# Reading a Minibinder Interface on a Phage Tail Assembly Chaperone

A tyrosine projected from one helix of the target, offering a binder both an aromatic face and a hydroxyl group. Beside it lay a nonpolar patch rich in methionine and phenylalanine, bordered by charged side chains. The target was the phage tail assembly chaperone protein known as E, or 41 or 14 (possibly a single domain of it), and its partner was a helical minibinder of 79 residues. The structures and the effects of every sequence change were inferred by computation, not measured.

Target sequence: MLSRESILAADDLPREEVSIPEWNGTVFVQTMTGTERDRLEAAYNKEPGKDFRARMAVATVCDETGKRLFSEKDILPLGTKSAAALDRILEVAMRLSAFTKKDVDALEGNSNASPSEDSASSSH

Starting binder sequence: DDIDMKELLKELKNMKNLEEALDYLAEQFKEAKNPAVRSLIFKLIFIGHTMFSKGNSSEQKEAFLKMAEKIIEKFLASQ

Computed backbone of the complex, before any changes:
């Protein structure tokens, strides 16, 4: 049985290191917390598409420990950065959020096909 | 009444391009009431913007639709 302590202590946000050539380095991209997802959804609902790349970076870009590099004040400055760099972040964030571990494993082991046709989900 | 994901997929297939599909999804997102449906529509929005960042060609629309169809079908199979 799960406890309050075990739930709050759980490391439940996968992250991935991403090379950003435009910035000559790497960042980590992590899945969103519930609060970050709620904030992103609210902003989208209010102004669909506005600052989407920057808002995704704020919600997902972190260091190797999962600590966010950016906050809401950084949306406008991030909006001045390379779209291609932000798009690399967006693609990883999409993959981590949209696909199961099995889908990701199939993607890495397959040709250049996008998400697998693994609609026969989960049987192992 | 809530968003019918089968009809949503049908409408997405009829959109001229990815930009129109994203506009439609934004409208559907505002109307969605069921939290699971809202979450699914936002996932589609997320995928759509990722593809749109690469362009608004028929290739981007088809790539989006391929992923959207699989995700919606998986959702419907789970009820």
């Amino acid at each position: 049985m799960l406890s309050r302590e075990s739930i709050l202590a759980a490391d439940d946000l996968p992250r991935e290191e991403v090379s950003i050539p435009e910035w000559n380095g790497t960042v980590f991209v992590q899945t969103m917390t519930g609060t970050e997802r709620d904030r992103l959804e609210a902003a989208y609902n209010k102004e669909p598409g506005k600052d989407f790349r920057a808002r995704m970076a704020v919600a997902t870009v972190c260091d190797e420990t999962g600590k966010r590099l950016f906050s809401e004040k950084d949306i406008l400055p991030l909006g001045t950065k390379s779209a291609a760099a932000l798009d690399r972040i967006l693609e990883v964030a999409m993959r981590l959020s949209a696909f199961t571990k099995k889908d990701v494993d199939a993607l890495e082991g397959n040709s250049n096909a996008s998400p697998s046709e693994d609609s026969a989900s989960s049987s192992h | 009444d809530d968003i019918d994901m089968k009809e949503l997929l049908k409408e997405l297939k009829n959109m001229k391009n990815l930009e129109e599909a994203l506009d439609y999804l934004a409208e559907q997102f505002k109307e969605a009431k069921n939290p699971a449906v809202r979450s699914l529509i936002f996932k589609l929005i997320f995928i759509g913007h990722t593809m749109f960042s690469k362009g608004n060609s028929s290739e981007q629309k088809e790539a989006f639709l391929k992923m959207a169809e699989k995700i919606i079908e998986k959702f419907l199979a789970s009820q």

That tyrosine, Y44, was surrounded by F42, I45 and H49 from helix 3 of the binder. The same helix laid F46, I47 and T50 against target M94. Binder helix 2 met target E41, N45 and P48 on one flank, while helix 4 reached target F99 and D103 on the other. Each mutant was made from, and compared with, the best design so far, called the baseline.

## Helix 3 and its helix 2 flank

The first replacement, S39D, changed a helix 3 serine that hydrogen-bonded to target R37 through both its side chain and its backbone. Carrying S39D, the binder was predicted to bind about as well as the baseline, and serine stayed. The aspartate formed a salt bridge with R37 in place of the hydrogen bonds, apparently an even trade.

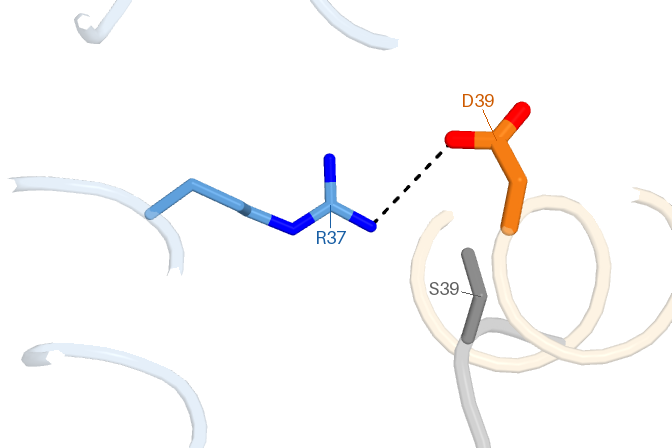
S39D beside target R37, with the old side chain in gray, the new one in orange and the target's residues in blue. Each close-up shows one of several predicted models, with close polar atoms joined by dashes; the discussion ignores those that don't recur across predictions.

H49R/K54R put arginine at two helix 3 positions. H49 had donated or accepted a hydrogen bond at target Y44 and rested against Y44 and F52, while K54 had paired with target E91. After H49R/K54R, the binder was expected to show a large loss in affinity, and the mutant was dropped. Binder R54 preserved the salt bridge, and R49 still touched both rings but lacked the hydrogen bond. A compact histidine may have suited this aromatic corner better than a long, flexible cation, although neither replacement was tested alone.

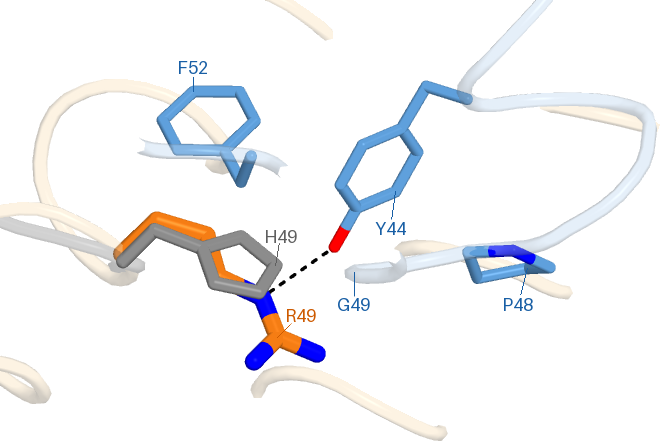
H49R among target Y44, P48, G49 and F52.

K30R/F42W altered a helix 2 lysine that lay against target N45 and a helix 3 phenylalanine that contacted target R37, L40, E41 and Y44. What the pair produced in the prediction was weaker binding, so the baseline stood. Binder R30 hydrogen-bonded to the backbone of N45, while W42 lost R37 and kept its other neighbors. The larger indole possibly fitted less well, but its effect could not be separated from that of K30R.

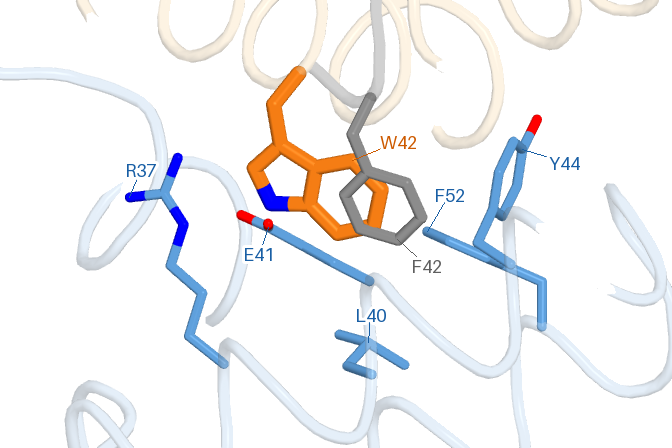
F42W with target R37, L40, E41, Y44 and F52.

T50V exchanged a hydroxyl for a methyl group on helix 3, where the threonine had sat against target L90, E91 and M94. For T50V, the predicted outcome was a gain of affinity, and this mutant became the baseline. Valine touched the same target residues. Because the two side chains are nearly identical in shape, the likely advantage was a fully nonpolar surface against leucine and methionine, with no hydroxyl to strip of water.

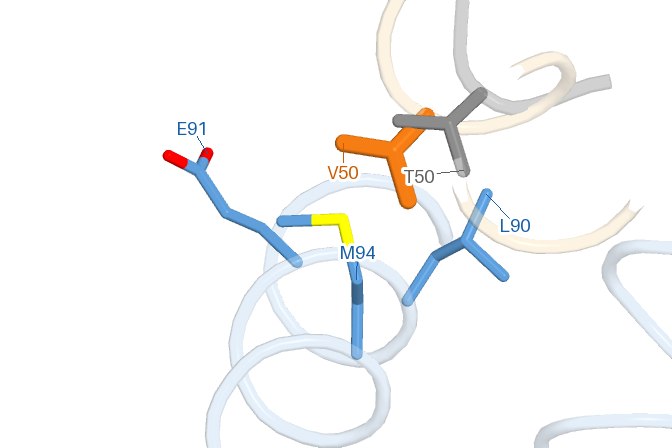
T50V facing target L90, E91 and M94.

A26I/F42R enlarged a helix 2 alanine that touched target P48 and put a charge in place of the ring lying on target R37, L40, E41 and Y44. Under A26I/F42R, computed affinity fell steeply, and the mutant was discarded. It could not be placed reliably on the target, so its contacts were unknown. An arginine near target R37 could have been repelled, or the isoleucine could have crowded P48, but both ideas remained conjecture.

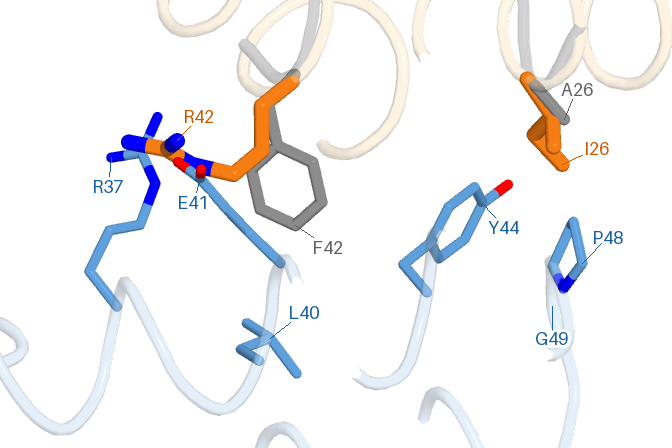
F42R and A26I laid onto the earlier design's pose, with target R37, L40, E41, Y44 and P48.

V50E introduced an acid where the baseline's valine met target L90, E91 and M94. Carrying V50E, the design was predicted to be a far weaker binder, and valine was retained. The glutamate kept those neighbors but brought its negative charge close to E91, and the salt bridge from binder K54 to E91 disappeared. Repulsion and the cost of burying a charge were the probable causes. The order at this position, valine over threonine over glutamate, followed hydrophobicity.

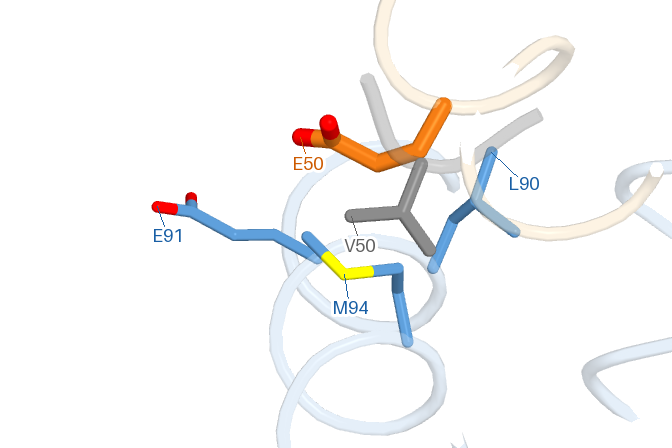
V50E facing target L90, E91 and M94.

## The flanks near target D103, F99 and N45

K74R changed the helix 4 lysine that formed a salt bridge with target D103. After K74R, the binder was expected to show roughly the baseline's affinity, and the replacement was not adopted. Arginine maintained the bridge and added some packing against D103, which suggested that either cation could serve at this edge.

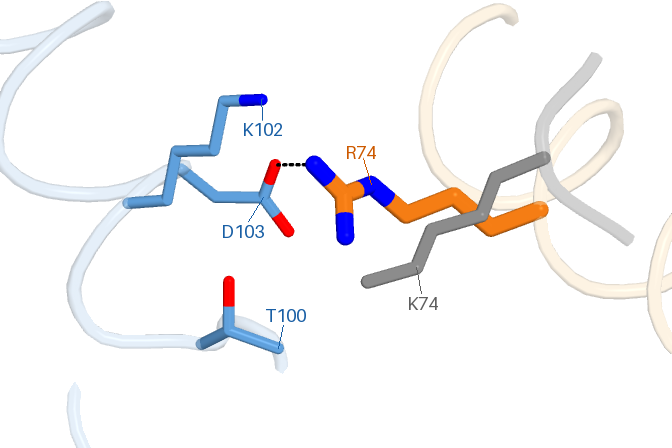
K74R near target T100, K102 and D103.

F29L/I47T shrank two nonpolar side chains. F29 on helix 2 had lain across target E41 and N45, and I47 on helix 3 had contacted target M94 and F99. What F29L/I47T produced was much weaker predicted binding, and it was set aside. Binder L29 reached only N45, and T47 hardly grazed M94 and F99. Poorer packing at both sites was a plausible cause, though this mutant alone could not apportion the loss.

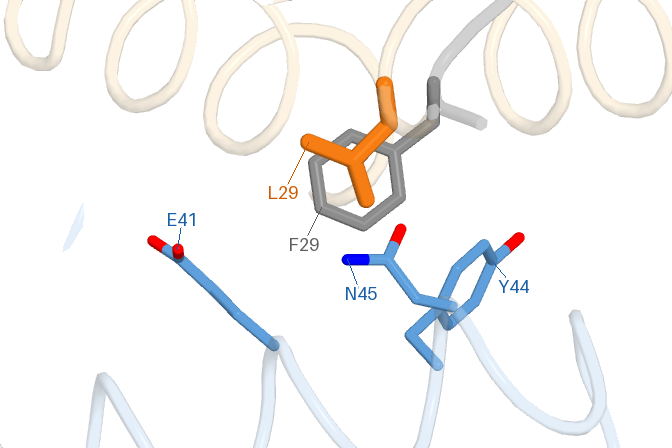
F29L with target E41, Y44 and N45.

R38K replaced a helix 3 arginine that only brushed target E41 and N45. The predicted outcome for R38K was essentially no change in affinity, so arginine remained. The lysine hydrogen-bonded to N45, binder F29 gained contact with target Y44, and binder K43 with target F99. Meanwhile binder V50 drew away from target E91, and binder K74 lost its bridge to target D103. These scattered shifts may have canceled out.

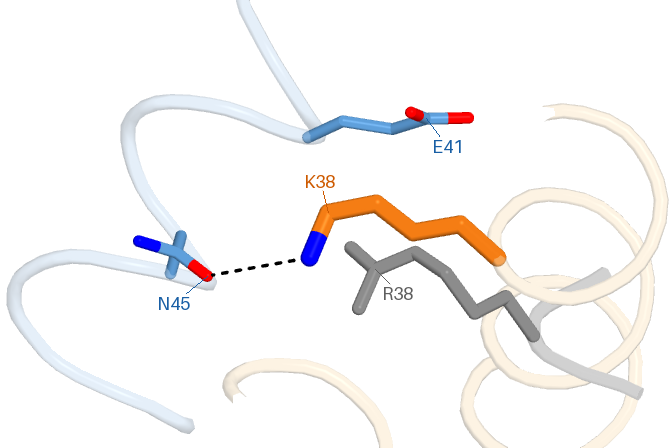
R38K beside target E41 and N45.

F64Y added a hydroxyl to a helix 4 ring that had no consistent contact with the target. Under F64Y, modelled affinity held steady, and the baseline was unchanged. The tyrosine found no lasting partner on the target either. The bridge from binder K74 to target D103 again vanished without evident cost, a hint that it contributed little, as is common for ion pairs exposed to water.

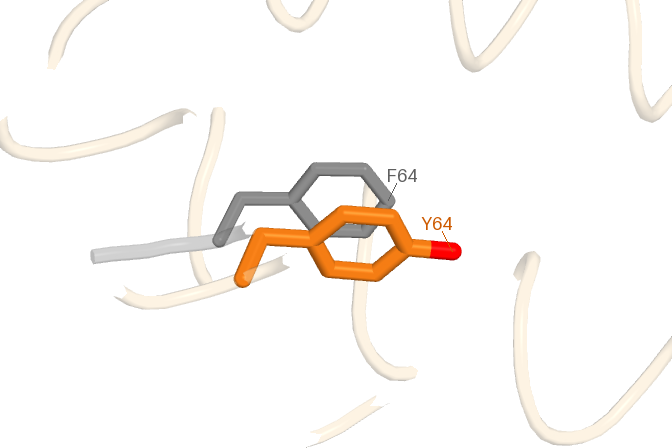
F64Y, with no target residue close enough to be drawn.

F29L was next made alone, removing the helix 2 ring that covered target E41 and N45. Carrying F29L, the design was predicted to be a weaker binder than the baseline, and phenylalanine stayed. Leucine again touched N45 but not E41, so the ring's greater reach probably mattered. The loss was smaller than with F29L/I47T, implying that the shorter, more polar threonine at binder position 47 had done additional harm in that pair.

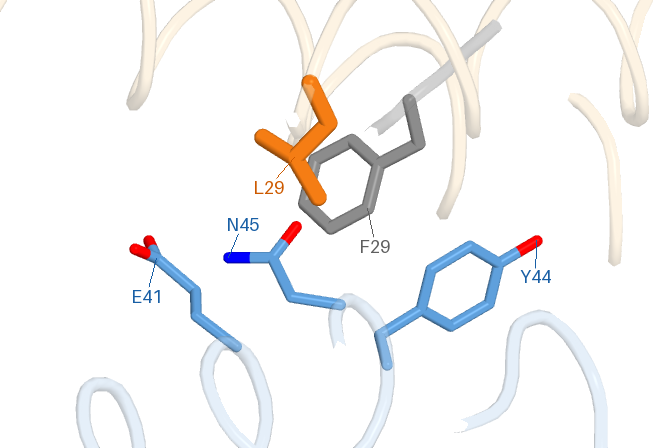
F29L beside target E41, Y44 and N45.

I71K placed a charge on helix 4 where isoleucine had leaned on target F99. After I71K, the binder showed approximate parity with the baseline in predicted affinity, and the mutant was not carried forward. The lysine made only glancing contact with target A98, F99 and T100, and binder K74 lost its bridge to target D103. This part of helix 4 seemed to bear little of the load.

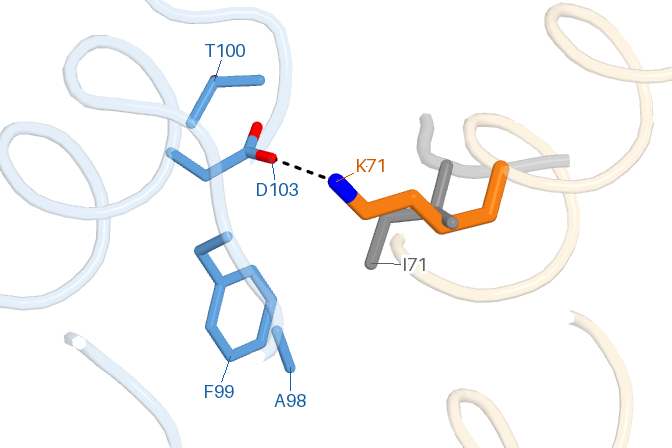
I71K near target A98, F99, T100 and D103.

F29L/K74R combined replacements of the ring on target E41 and N45 and of the lysine paired with target D103. What the combination produced was weaker computed binding, and it was dropped. Binder L29 once more reached only N45, while R74 this time had no stable contact with the target. Given the two single mutants, the leucine most likely accounted for the loss.

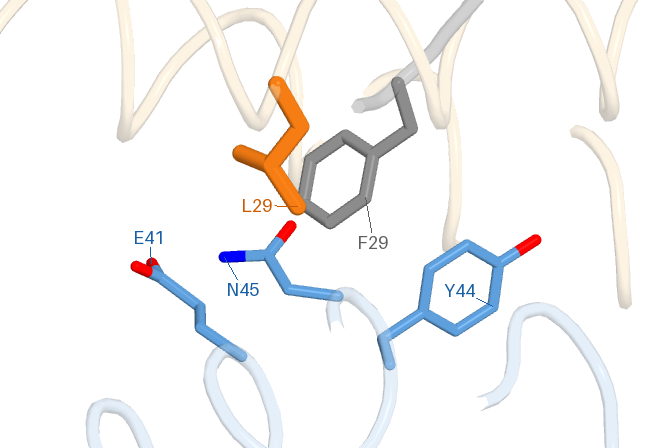
The F29L replacement of F29L/K74R, with target E41, Y44 and N45.

## The surface around target R37, M94 and A98

K43N shortened a helix 3 lysine that lay against target A98 and hydrogen-bonded to its backbone. For K43N, the prediction was a large gain of affinity, and the baseline now held K43N/T50V. The asparagine hydrogen-bonded to target R37 instead, while binder M67 slipped off target F99. A short, neutral amide able to accept a hydrogen bond probably suited the nearby arginine far better than another positive charge did.

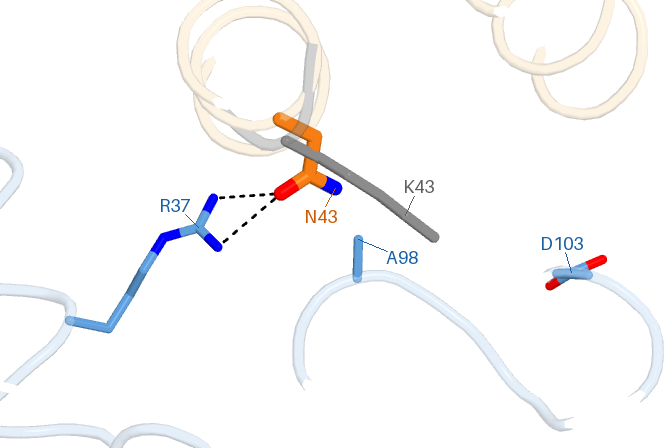
K43N with target R37, A98 and D103.

F46M/M67I changed a helix 3 ring that contacted target F52, M56, A93 and M94, along with a helix 4 methionine that by then only skimmed target L107. Under F46M/M67I, predicted affinity went up, and both replacements joined the baseline. Binder M46 settled against target M56, M94 and S97, and binder I67 against target F99 and L107. Binder N43 and I47 also gained contact with target A98. A flexible methionine may have let helix 3 seat more closely while isoleucine filled space beside it, but neither could be credited separately.

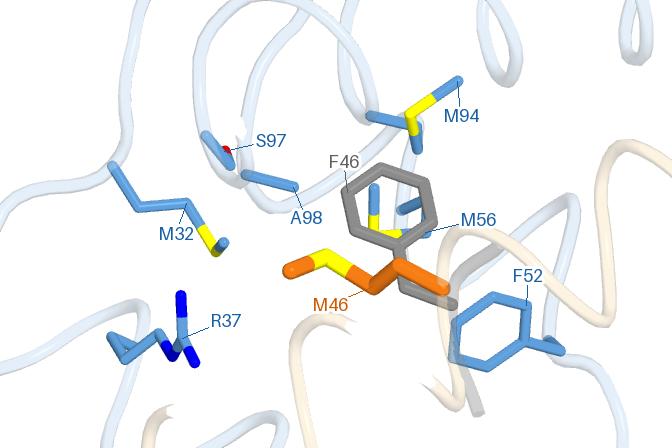
F46M among target M32, R37, F52, M56, M94, S97 and A98.

F42Y added a hydroxyl to the helix 3 ring nestled among target R37, L40, E41 and Y44. Carrying F42Y, the binder was predicted to be much like the baseline in strength, so phenylalanine was kept. Tyrosine preserved all those contacts, including the one with R37 that tryptophan had lost. The six-membered ring appeared to be the useful feature, with the hydroxyl simply tolerated.

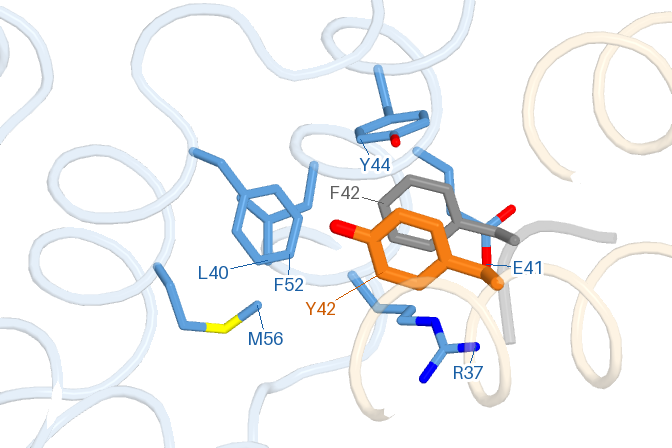
F42Y with target R37, L40, E41, Y44, F52 and M56.

F29Y/S39I altered the helix 2 ring on target E41 and N45 and the helix 3 serine that, in this baseline, bonded to target R37 only through its backbone. After F29Y/S39I, the binder was expected to lose affinity, and neither replacement was kept. Binder Y29 retained its packing and added a hydrogen bond to E41, and I39 preserved the backbone bond. The contacts did not explain the loss, and either replacement could have caused it.

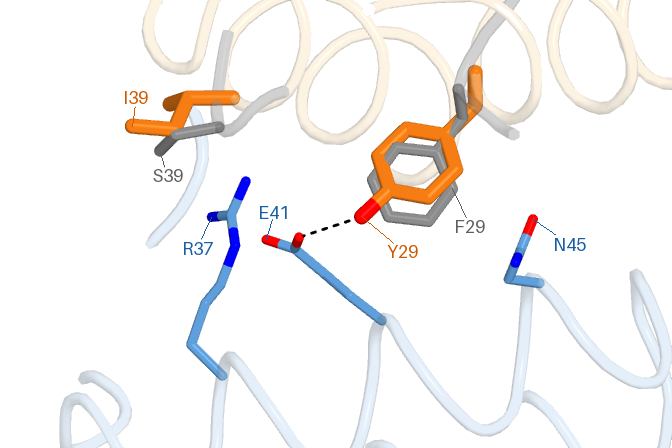
F29Y and S39I with target R37, E41 and N45.

I67L moved the branch point of the helix 4 side chain that touched target F99 and L107. What I67L produced in the prediction was essentially unaltered binding, and isoleucine stayed. Leucine held on to L107 but not F99, suggesting that contact with F99 from this position was dispensable.

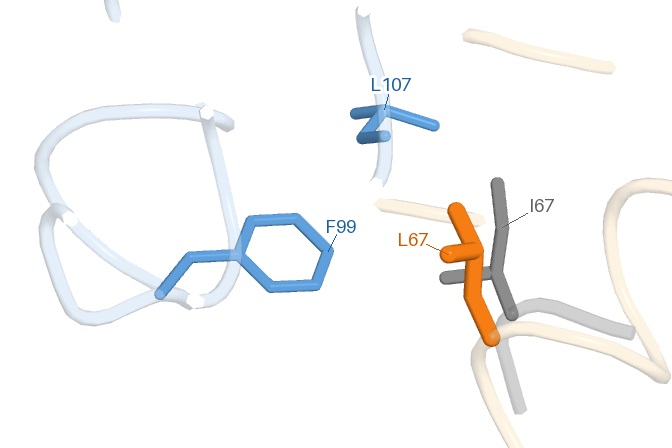
I67L beside target F99 and L107.

N43M put a nonpolar side chain in place of the helix 3 amide that hydrogen-bonded to target R37 and touched target A98. The predicted outcome for N43M was a large loss of affinity, so asparagine remained. Methionine still touched A98 but made no bond to R37, and binder I47 lost its own contact with A98. Since methionine is also uncharged, removal of the lysine's charge was unlikely to be the whole explanation for K43N. The amide's hydrogen bond and small size probably counted as well.

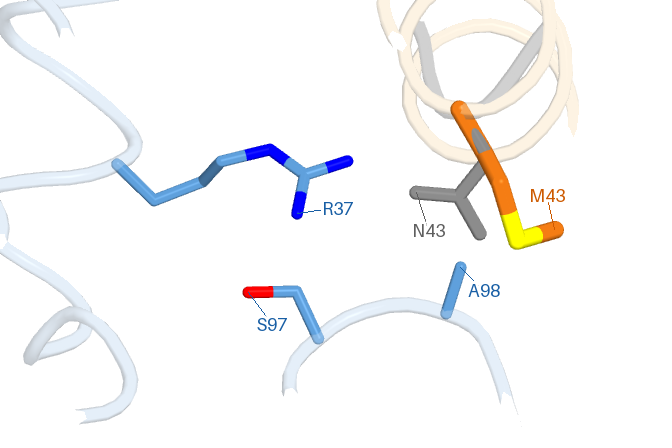
N43M with target R37, S97 and A98.

## The interface as a whole

The best design carried K43N/F46M/T50V/M67I. It was predicted to bind far better than the starting design, and its interface was modelled with confidence.

Final binder sequence: DDIDMKELLKELKNMKNLEEALDYLAEQFKEAKNPAVRSLIFNLIMIGHVMFSKGNSSEQKEAFLKIAEKIIEKFLASQ

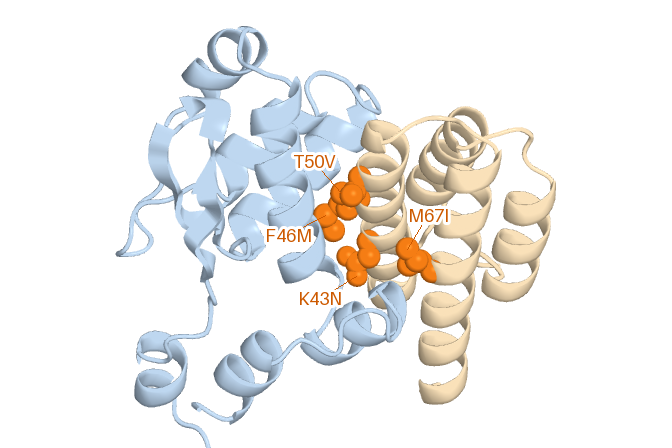
The whole final complex, with the target in pale blue, the binder in pale orange and the side chains that differ from the start as orange spheres.

The predictions favored a binder whose helix 3 carried the interface. The clearest preferences were for asparagine at binder position 43, within reach of target R37, and for a small nonpolar side chain, valine, at position 50 against target L90 and M94. Methionine at binder position 46 and isoleucine at 67 were favored as a pair, with leucine serving about equally at 67. On helix 2, phenylalanine at position 29 was preferred to leucine for spanning target E41 and N45.

Around target Y44, the favored arrangement was phenylalanine or tyrosine at binder position 42 and a hydrogen-bonding histidine at 49, while isoleucine at 47 covered target M94 and F99. The evidence against tryptophan or arginine at 42, arginine at 49 and threonine at 47 came from double mutants and was correspondingly less certain. Binder positions 38, 64, 71 and 74 tolerated the single replacements tried, as did 39 with aspartate, and an added polar contact did not by itself ensure a predicted gain. The things most clearly to avoid, according to the predictions, were an acid at binder position 50 beside target E91, lysine or methionine at position 43, and the loss of the aromatic ring at position 29.